# Fitting a minibinder to a DUF222 protein from Actinoplanes

This site on a DUF222 domain-containing protein from Actinoplanes posed a mixed chemical problem. Its helices presented leucines and alanines among acidic and basic side chains, beside a tail with exposed backbone. A binder had to cover nonpolar surface without stranding polar groups. All structures and binding effects described here were computed, not measured in a laboratory.

Target sequence: MLNATNQTAPTIAPAHAHLLAELARIRRVLDVLPLPDDTAAKAHQEISETEVALLEADPDRRRITGCLERLALALAASGALDHAGQALSAPLESLAGWLGDSGQSVRDLVGPR

Starting binder: MTRKEYRAIMWLLKRIPPSRAAARIGQRLIDEHDRTGSEAPLSENIWDFVQTLVAQTRAREAA

Predicted structure:
Amino acid sequence: MLNATNQTAPTIAPAHAHLLAELARIRRVLDVLPLPDDTAAKAHQEISETEVALLEADPDRRRITGCLERLALALAASGALDHAGQALSAPLESLAGWLGDSGQSVRDLVGPR
Amino acid sequence: MTRKEYRAIMWLLKRIPPSRAAARIGQRLIDEHDRTGSEAPLSENIWDFVQTLVAQTRAREAA
Repeated sequence: MLNATNQTAPTIAPAHAHLLAELARIRRVLDVLPLPDDTAAKAHQEISETEVALLEADPDRRRITGCLERLALALAASGALDHAGQALSAPLESLAGWLGDSGQSVRDLVGPR
Repeated sequence: MTRKEYRAIMWLLKRIPPSRAAARIGQRLIDEHDRTGSEAPLSENIWDFVQTLVAQTRAREAA
């Protein structure tokens, strides 16, 4: 019996596709914010590391949480969260929601007062 | 958060914060602790951030 070999590109689960889209939203916001170069570089590094982790066969939620914590802290310290408001906090909250209990620290950093 | 972490954040909140964002994060962490009573340590990333703010505040006050 012939199998369907030569499969197409790697399949991204629907939840992971949504999460990658949220990270892309954050990237677009960062591209228009007046950030110091080192802050922007750090933020893009953490976004890239999160994307890599999401594409692994078994995404490591602790690694992703750590990346999102560092991202949120860098954005908070620079004033970007205050400047961009929901444009940054909403995608970060969505990513934290996917993490479940593990994402509580991220929600604490970006959530509404 | 631990008692040490709680005291550090309360120390920061009694002073002029380095930024509004830092003050907001500090207040959120205190409010969550007060709500849950959790004594679990803060994550390494968050504790490093708090310690950086403490160092900055001490340097400002020494000037």

The binder had 63 residues, and every residue numbered higher below belongs to the target. Each design was compared with the parent sequence, the best one up to that point.

## 1. Positions 24, 28 and 45

Swapping arginine 24 to threonine, arginine 28 to isoleucine and asparagine 45 to phenylalanine was predicted to impair binding severely. On helix 2, Arg24 had formed a salt bridge with the target's Asp82, and Arg28 a hydrogen bond to the Gly111 backbone. On helix 3, Asn45 had hydrogen-bonded to Gly66 and Glu69. The design could not be placed reliably, perhaps because so much polar anchoring went at once.

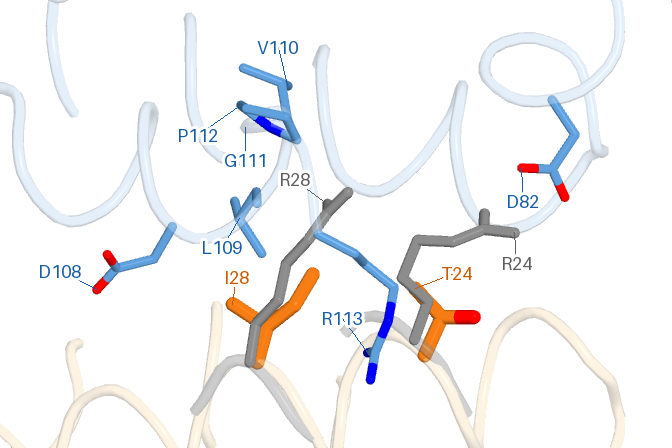
Arginine 28 to isoleucine and arginine 24 to threonine, overlaid on the parent pose near Asp82 and Asp108 to Arg113, with old side chains gray, new ones orange and target residues blue. In every panel, a dashed line is a polar contact in that particular model; only those that persist from model to model count as bonds in the text.

## 2. Positions 24 and 28

With arginine 24 to tyrosine and arginine 28 to glutamate, the design ranked far worse, and its placement was uncertain. Tyrosine could not replace the salt bridge to the target's Asp82, and glutamate would probably have been repelled by Asp108.

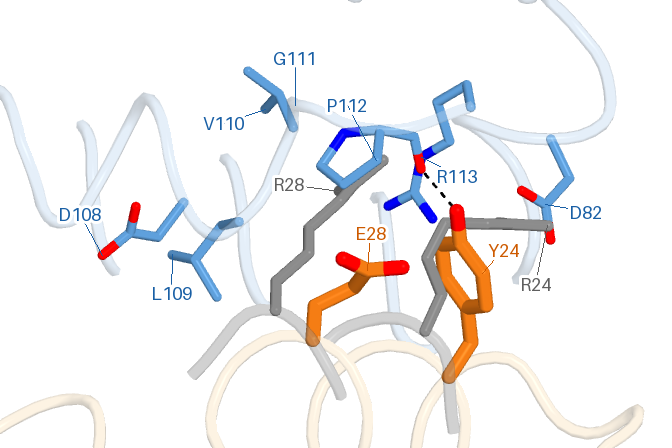
Arginine 28 to glutamate and arginine 24 to tyrosine, with the target's Asp82 and Asp108 to Arg113.

## 3. Positions 19 and 45

Serine 19 to histidine and asparagine 45 to histidine together outperformed the parent sequence in silico by a wide margin, and both were carried forward. His19, in a loop, grazed the target's Asp82, where serine had made no lasting contact. His45 gave up the Gly66 hydrogen bond but kept the one to Glu69 and reached Leu73.

Elsewhere, Ala21 shifted from Ala76 to Leu81, Ile25 met Leu73, Phe49 met Ala77, and Ser43 let go of Glu69. Fuller coverage of the nonpolar surface may explain the gain.

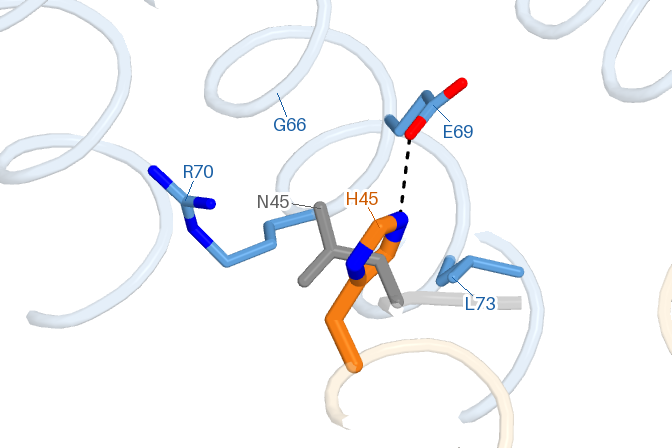
Asparagine 45 to histidine, with the target's Gly66, Glu69, Arg70 and Leu73.

## 4. Positions 21, 22 and 49

Alanine 21 to valine, alanine 22 to methionine and phenylalanine 49 to leucine gave what was expected to be a much weaker binder. The alanines had sat by the target's Leu81 and Ala76, and Phe49 across Leu73 and Ala77. No dependable complex emerged; crowding on helix 2 or loss of the broad ring could have been responsible.

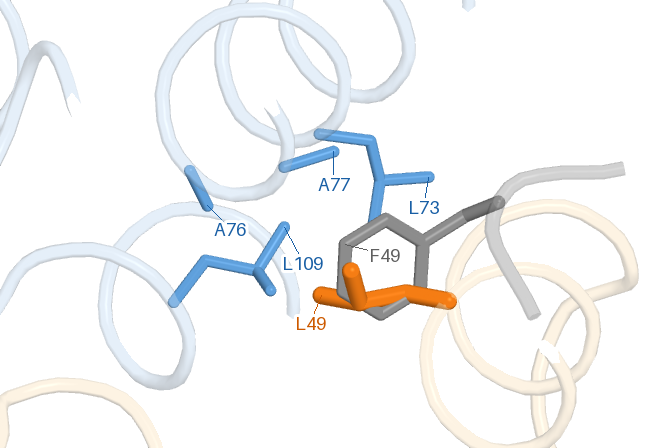
Phenylalanine 49 to leucine, with the target's Leu73, Ala76, Ala77 and Leu109.

## 5. Positions 20, 49 and 56

Arginine 20 to tryptophan, phenylalanine 49 to tryptophan and glutamine 56 to isoleucine were computed to be highly unfavorable together. The binding mode was unresolved. Loop residue Arg20 had paired with the target's Asp82, which tryptophan could not do, and the larger ring at 49 may have fitted poorly. Gln56 had only skimmed Ala77.

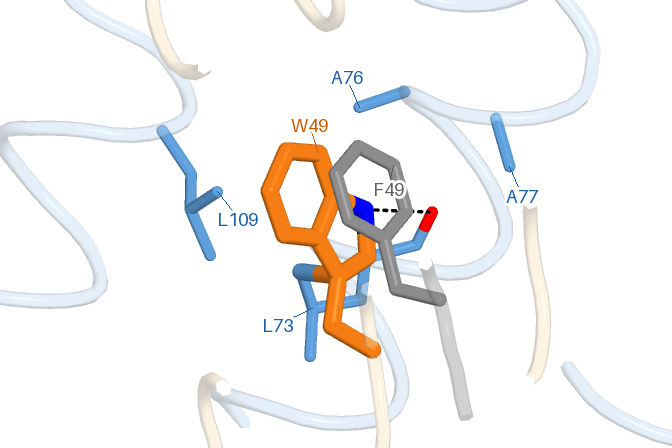
Phenylalanine 49 to tryptophan, with the target's Leu73, Ala76, Ala77 and Leu109.

## 6. Positions 48 and 57

The design with aspartate 48 to asparagine and threonine 57 to valine ranked far worse and had no trustworthy placement. Neither helix 3 residue had touched the target consistently, so the contacts did not explain this.

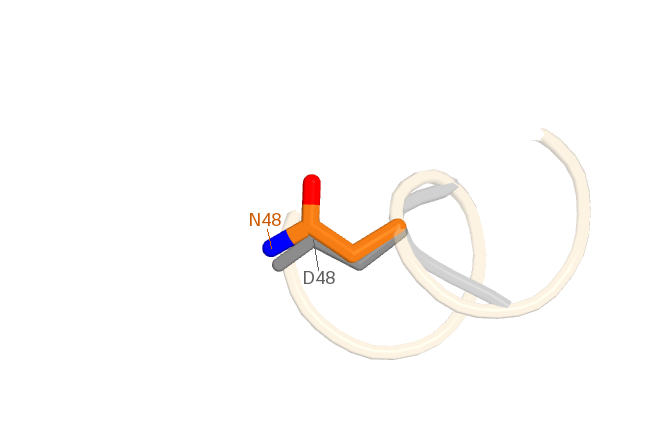
Aspartate 48 to asparagine, overlaid on the parent pose, with no target residue near enough to draw.

## 7. Positions 28 and 53

Arginine 28 to glutamate with leucine 53 to phenylalanine underperformed heavily in silico, leaving the complex ill-defined. Arg28 had hydrogen-bonded to the target's backbone at Asp108 and Gly111 to Arg113, something a carboxylate cannot do with carbonyls. Phenylalanine may also have been too bulky where Leu53 had rested on Ala77.

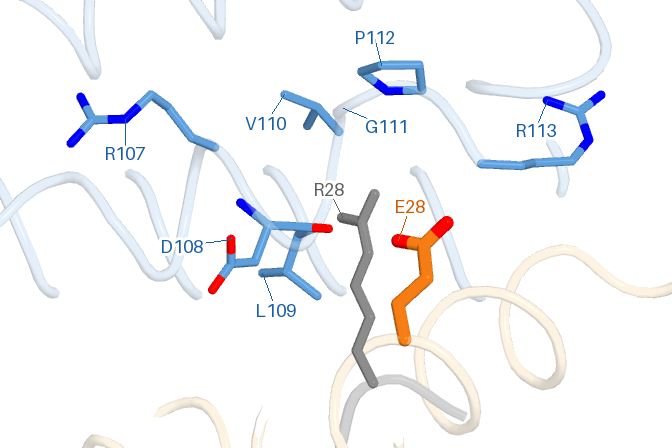
Arginine 28 to glutamate, with the target's Arg107 to Arg113.

## 8. Positions 22, 27 and 46

Alanine 22 to valine, glutamine 27 to arginine and isoleucine 46 to arginine were predicted to improve binding, giving a new parent sequence. Val22 sat more fully against the target's Ala76, and Arg27 brushed Arg113, where glutamine had lacked a steady partner. Arg46, on helix 3, traded a glancing contact with Leu73 for a salt bridge to Glu69. Arg24 also gained a hydrogen bond to the Gly111 backbone. Any of these could have contributed.

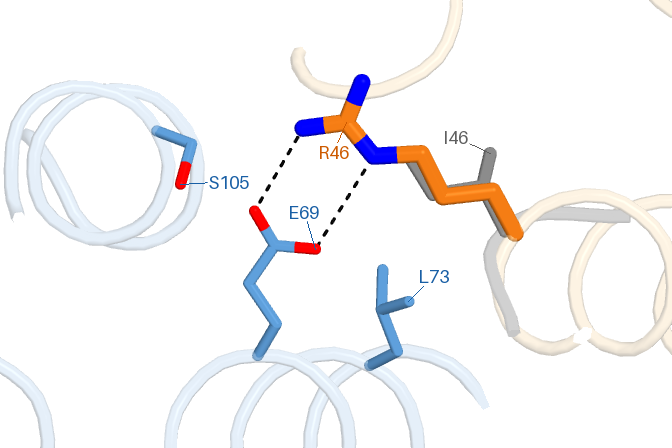
Isoleucine 46 to arginine, with the target's Glu69, Leu73 and Ser105.

## 9. Positions 24 and 49

A much weaker binder was expected from arginine 24 to histidine and phenylalanine 49 to lysine. Its position on the target was uncertain. Histidine probably lacked arginine's reach to the Gly111 backbone, while lysine put a charge where Phe49 had covered the nonpolar Leu73 and Ala77.

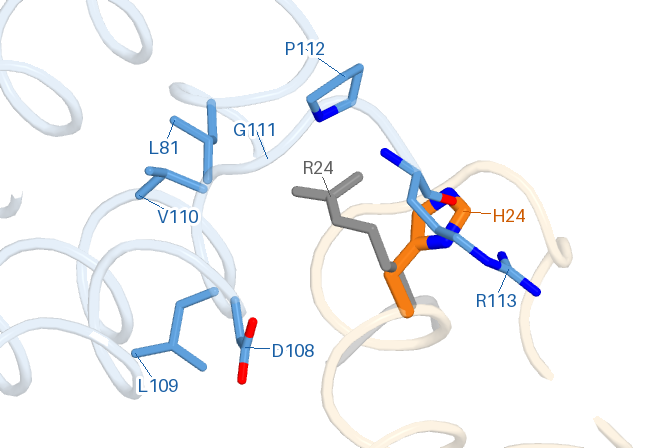
Arginine 24 to histidine, overlaid on the parent pose, with the target's Leu81 and Asp108 to Arg113.

## 10. Positions 21 and 28

Alanine 21 to leucine and arginine 28 to phenylalanine ranked far worse. Leu21 added contacts with the target's Ala76 and Arg113 but lost the backbone hydrogen bond to Asp82. Phe28 still lay against Asp108, without arginine's salt bridge. The binder shifted, suggesting that added bulk displaced it.

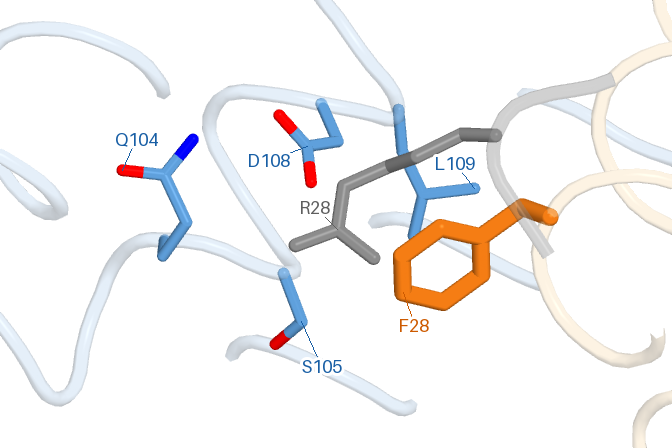
Arginine 28 to phenylalanine, with the target's Gln104, Ser105, Asp108 and Leu109.

## 11. Positions 27 and 45

Arginine 27 to glutamine and histidine 45 to asparagine left predicted binding about level, and the parent sequence stayed. Gln27 lost a marginal contact with the target's Arg113, while Asn45 kept the Glu69 hydrogen bond and regained Gly66. His19 engaged Ala77 to Gly79, but Arg20 lost its salt bridge, and Val22 and Ile25 left Ala76 and Leu73. These changes apparently cancelled.

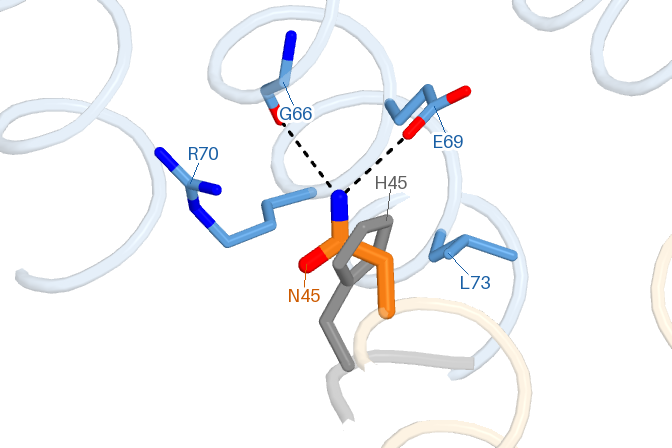
Histidine 45 to asparagine, with the target's Gly66, Glu69, Arg70 and Leu73.

## 12. Positions 20, 25 and 46

Arginine 20 to lysine, isoleucine 25 to methionine and arginine 46 to asparagine were predicted to impair binding sharply, with no reliable arrangement found. The arginines had paired with the target's Asp82 and Glu69, and Ile25 had spanned Leu73 and Leu109. Flexible methionine may have filled that space less well, though the three swaps could not be separated.

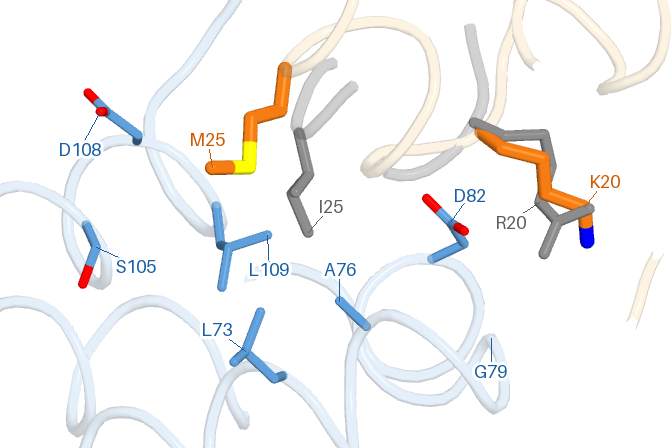
Isoleucine 25 to methionine and arginine 20 to lysine, with target residues including Leu73, Asp82 and Leu109.

## 13. Positions 22 and 45

Valine 22 to alanine with histidine 45 to asparagine was computed to be favorable, and this design became the parent sequence. Ala22 touched the target's Ala76 more lightly, and Asn45 held Glu69 and Arg70 as histidine had. Arg20 gained hydrogen bonds to the Ala76 and Ala77 backbone, possibly because the smaller residue at 22 let the loop approach.

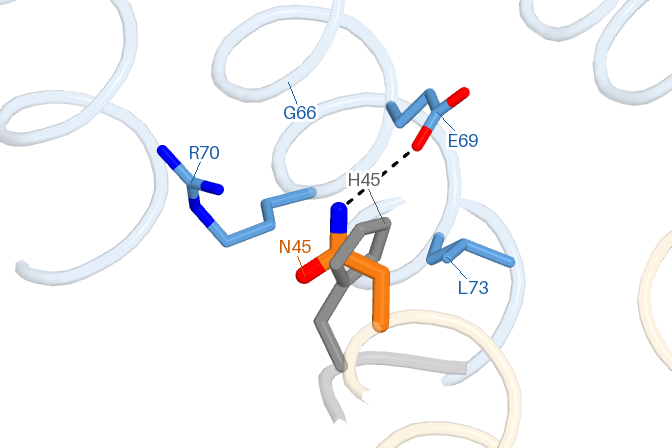
Histidine 45 to asparagine, with the target's Gly66, Glu69, Arg70 and Leu73.

## 14. Positions 28 and 45

The design carrying arginine 28 to asparagine and asparagine 45 to histidine underperformed in silico. His45 preserved the contacts with the target's Glu69 and Arg70, whereas the short, neutral Asn28 hardly reached Asp108. The lost salt bridge was the likelier cause.

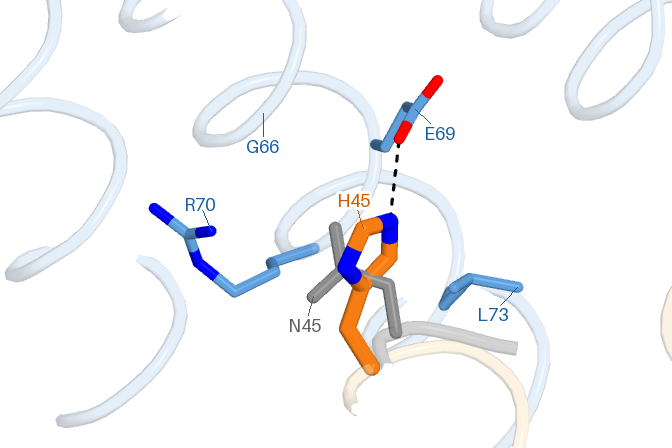
Asparagine 45 to histidine, with the target's Gly66, Glu69, Arg70 and Leu73.

## 15. Positions 25 and 46

Isoleucine 25 to leucine and arginine 46 to lysine ranked worse. Leu25 kept the target's Leu109 but lost Leu73. Lys46 formed a salt bridge with Glu69, where arginine had by then only grazed Leu73, and Ala21 gained Leu109. Neither addition seemed to offset the poorer fit at 25.

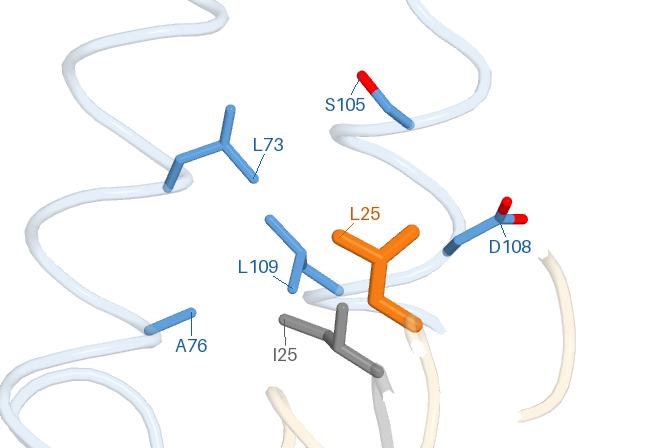
Isoleucine 25 to leucine, with target residues including Leu73, Ala76 and Leu109.

## 16. Positions 20, 28 and 46

Arginine 20 to asparagine, arginine 28 to lysine and arginine 46 to lysine were computed to be roughly neutral and were not kept. Asn20 stayed against the target's Asp82 without the salt bridge or backbone hydrogen bonds. Lys28 exchanged its predecessor's salt bridge for a hydrogen bond to the Asp108 backbone and contact with Arg113. Lys46, like arginine, skimmed Leu73. The contacts did not explain why the losses cost so little.

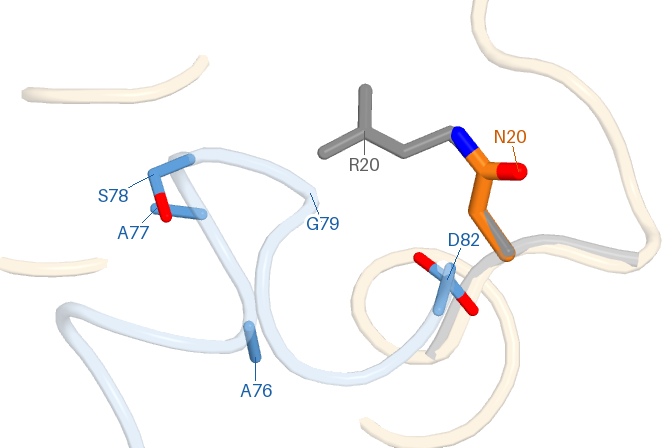
Arginine 20 to asparagine, with the target's Ala76 to Gly79 and Asp82.

## 17. Positions 22 and 45

Alanine 22 to tyrosine and asparagine 45 to glutamine yielded a design expected to be a weaker binder. Tyr22 covered the target's Ala76 and Ala77, and Gln45 added Leu73 while keeping Glu69 and Arg70. However, Arg20 lost its hydrogen bonds to the Ala76 and Ala77 backbone, and Arg24 its bond to Leu109. The ring may have obstructed the loop.

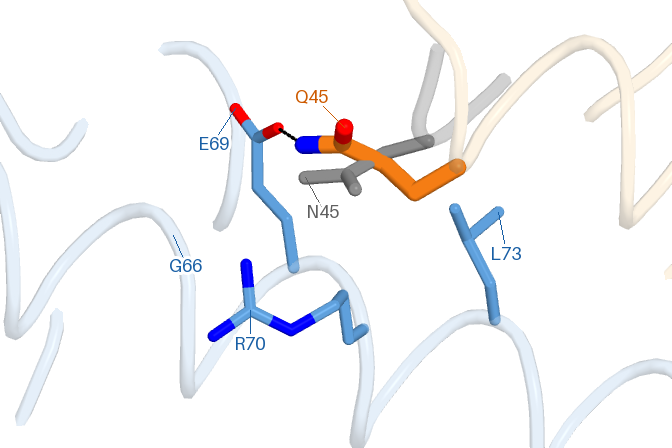
Asparagine 45 to glutamine, with the target's Gly66, Glu69, Arg70 and Leu73.

## What the predictions favor at this site

Design 13 was the best overall, ranking far better than the start with a confidently predicted interface.

Final binder: MTRKEYRAIMWLLKRIPPHRAAARIGRRLIDEHDRTGSEAPLSENRWDFVQTLVAQTRAREAA

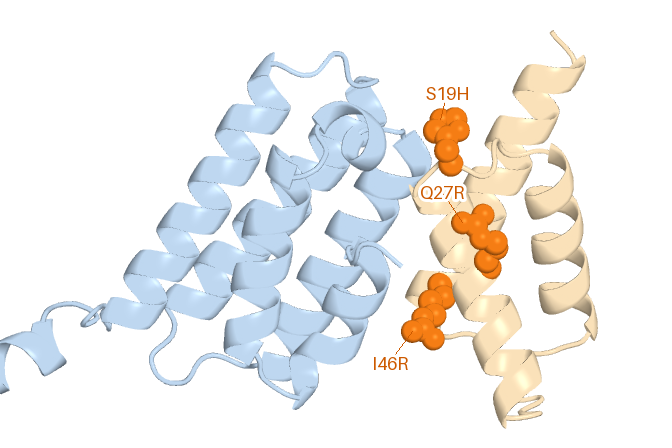
The final complex, with the target pale blue, the binder pale orange and side chains that differ from the start as orange spheres.

Only His19, Arg27 and Arg46 differed from the start. None was a main contact, so their effect may have been indirect. Because swaps always came in groups, the preferences for individual positions were inferences.

The predictions favored a closely fitted nonpolar center: the binder's Ile25 across the target's Leu73 and Leu109, Phe49 over Leu73 and Ala77, Leu53 on Ala77, and a small Ala21 against Leu81.

Around it, they favored hydrogen-bond donors. Arg24 reached the target's Leu109 and Gly111 backbone, and Arg28 paired with Asp108, with lysine apparently tolerated. Arg20 engaged Asp82 and the Ala76 and Ala77 backbone, although one design managed with asparagine. Asn45 bonded to Glu69, as histidine also could, and Gln56 to the Ala77 backbone.

The predictions argued against replacing Arg24, Ile25 or Phe49, removing the positive charge at 28, enlarging Ala21, or putting a large side chain at 22.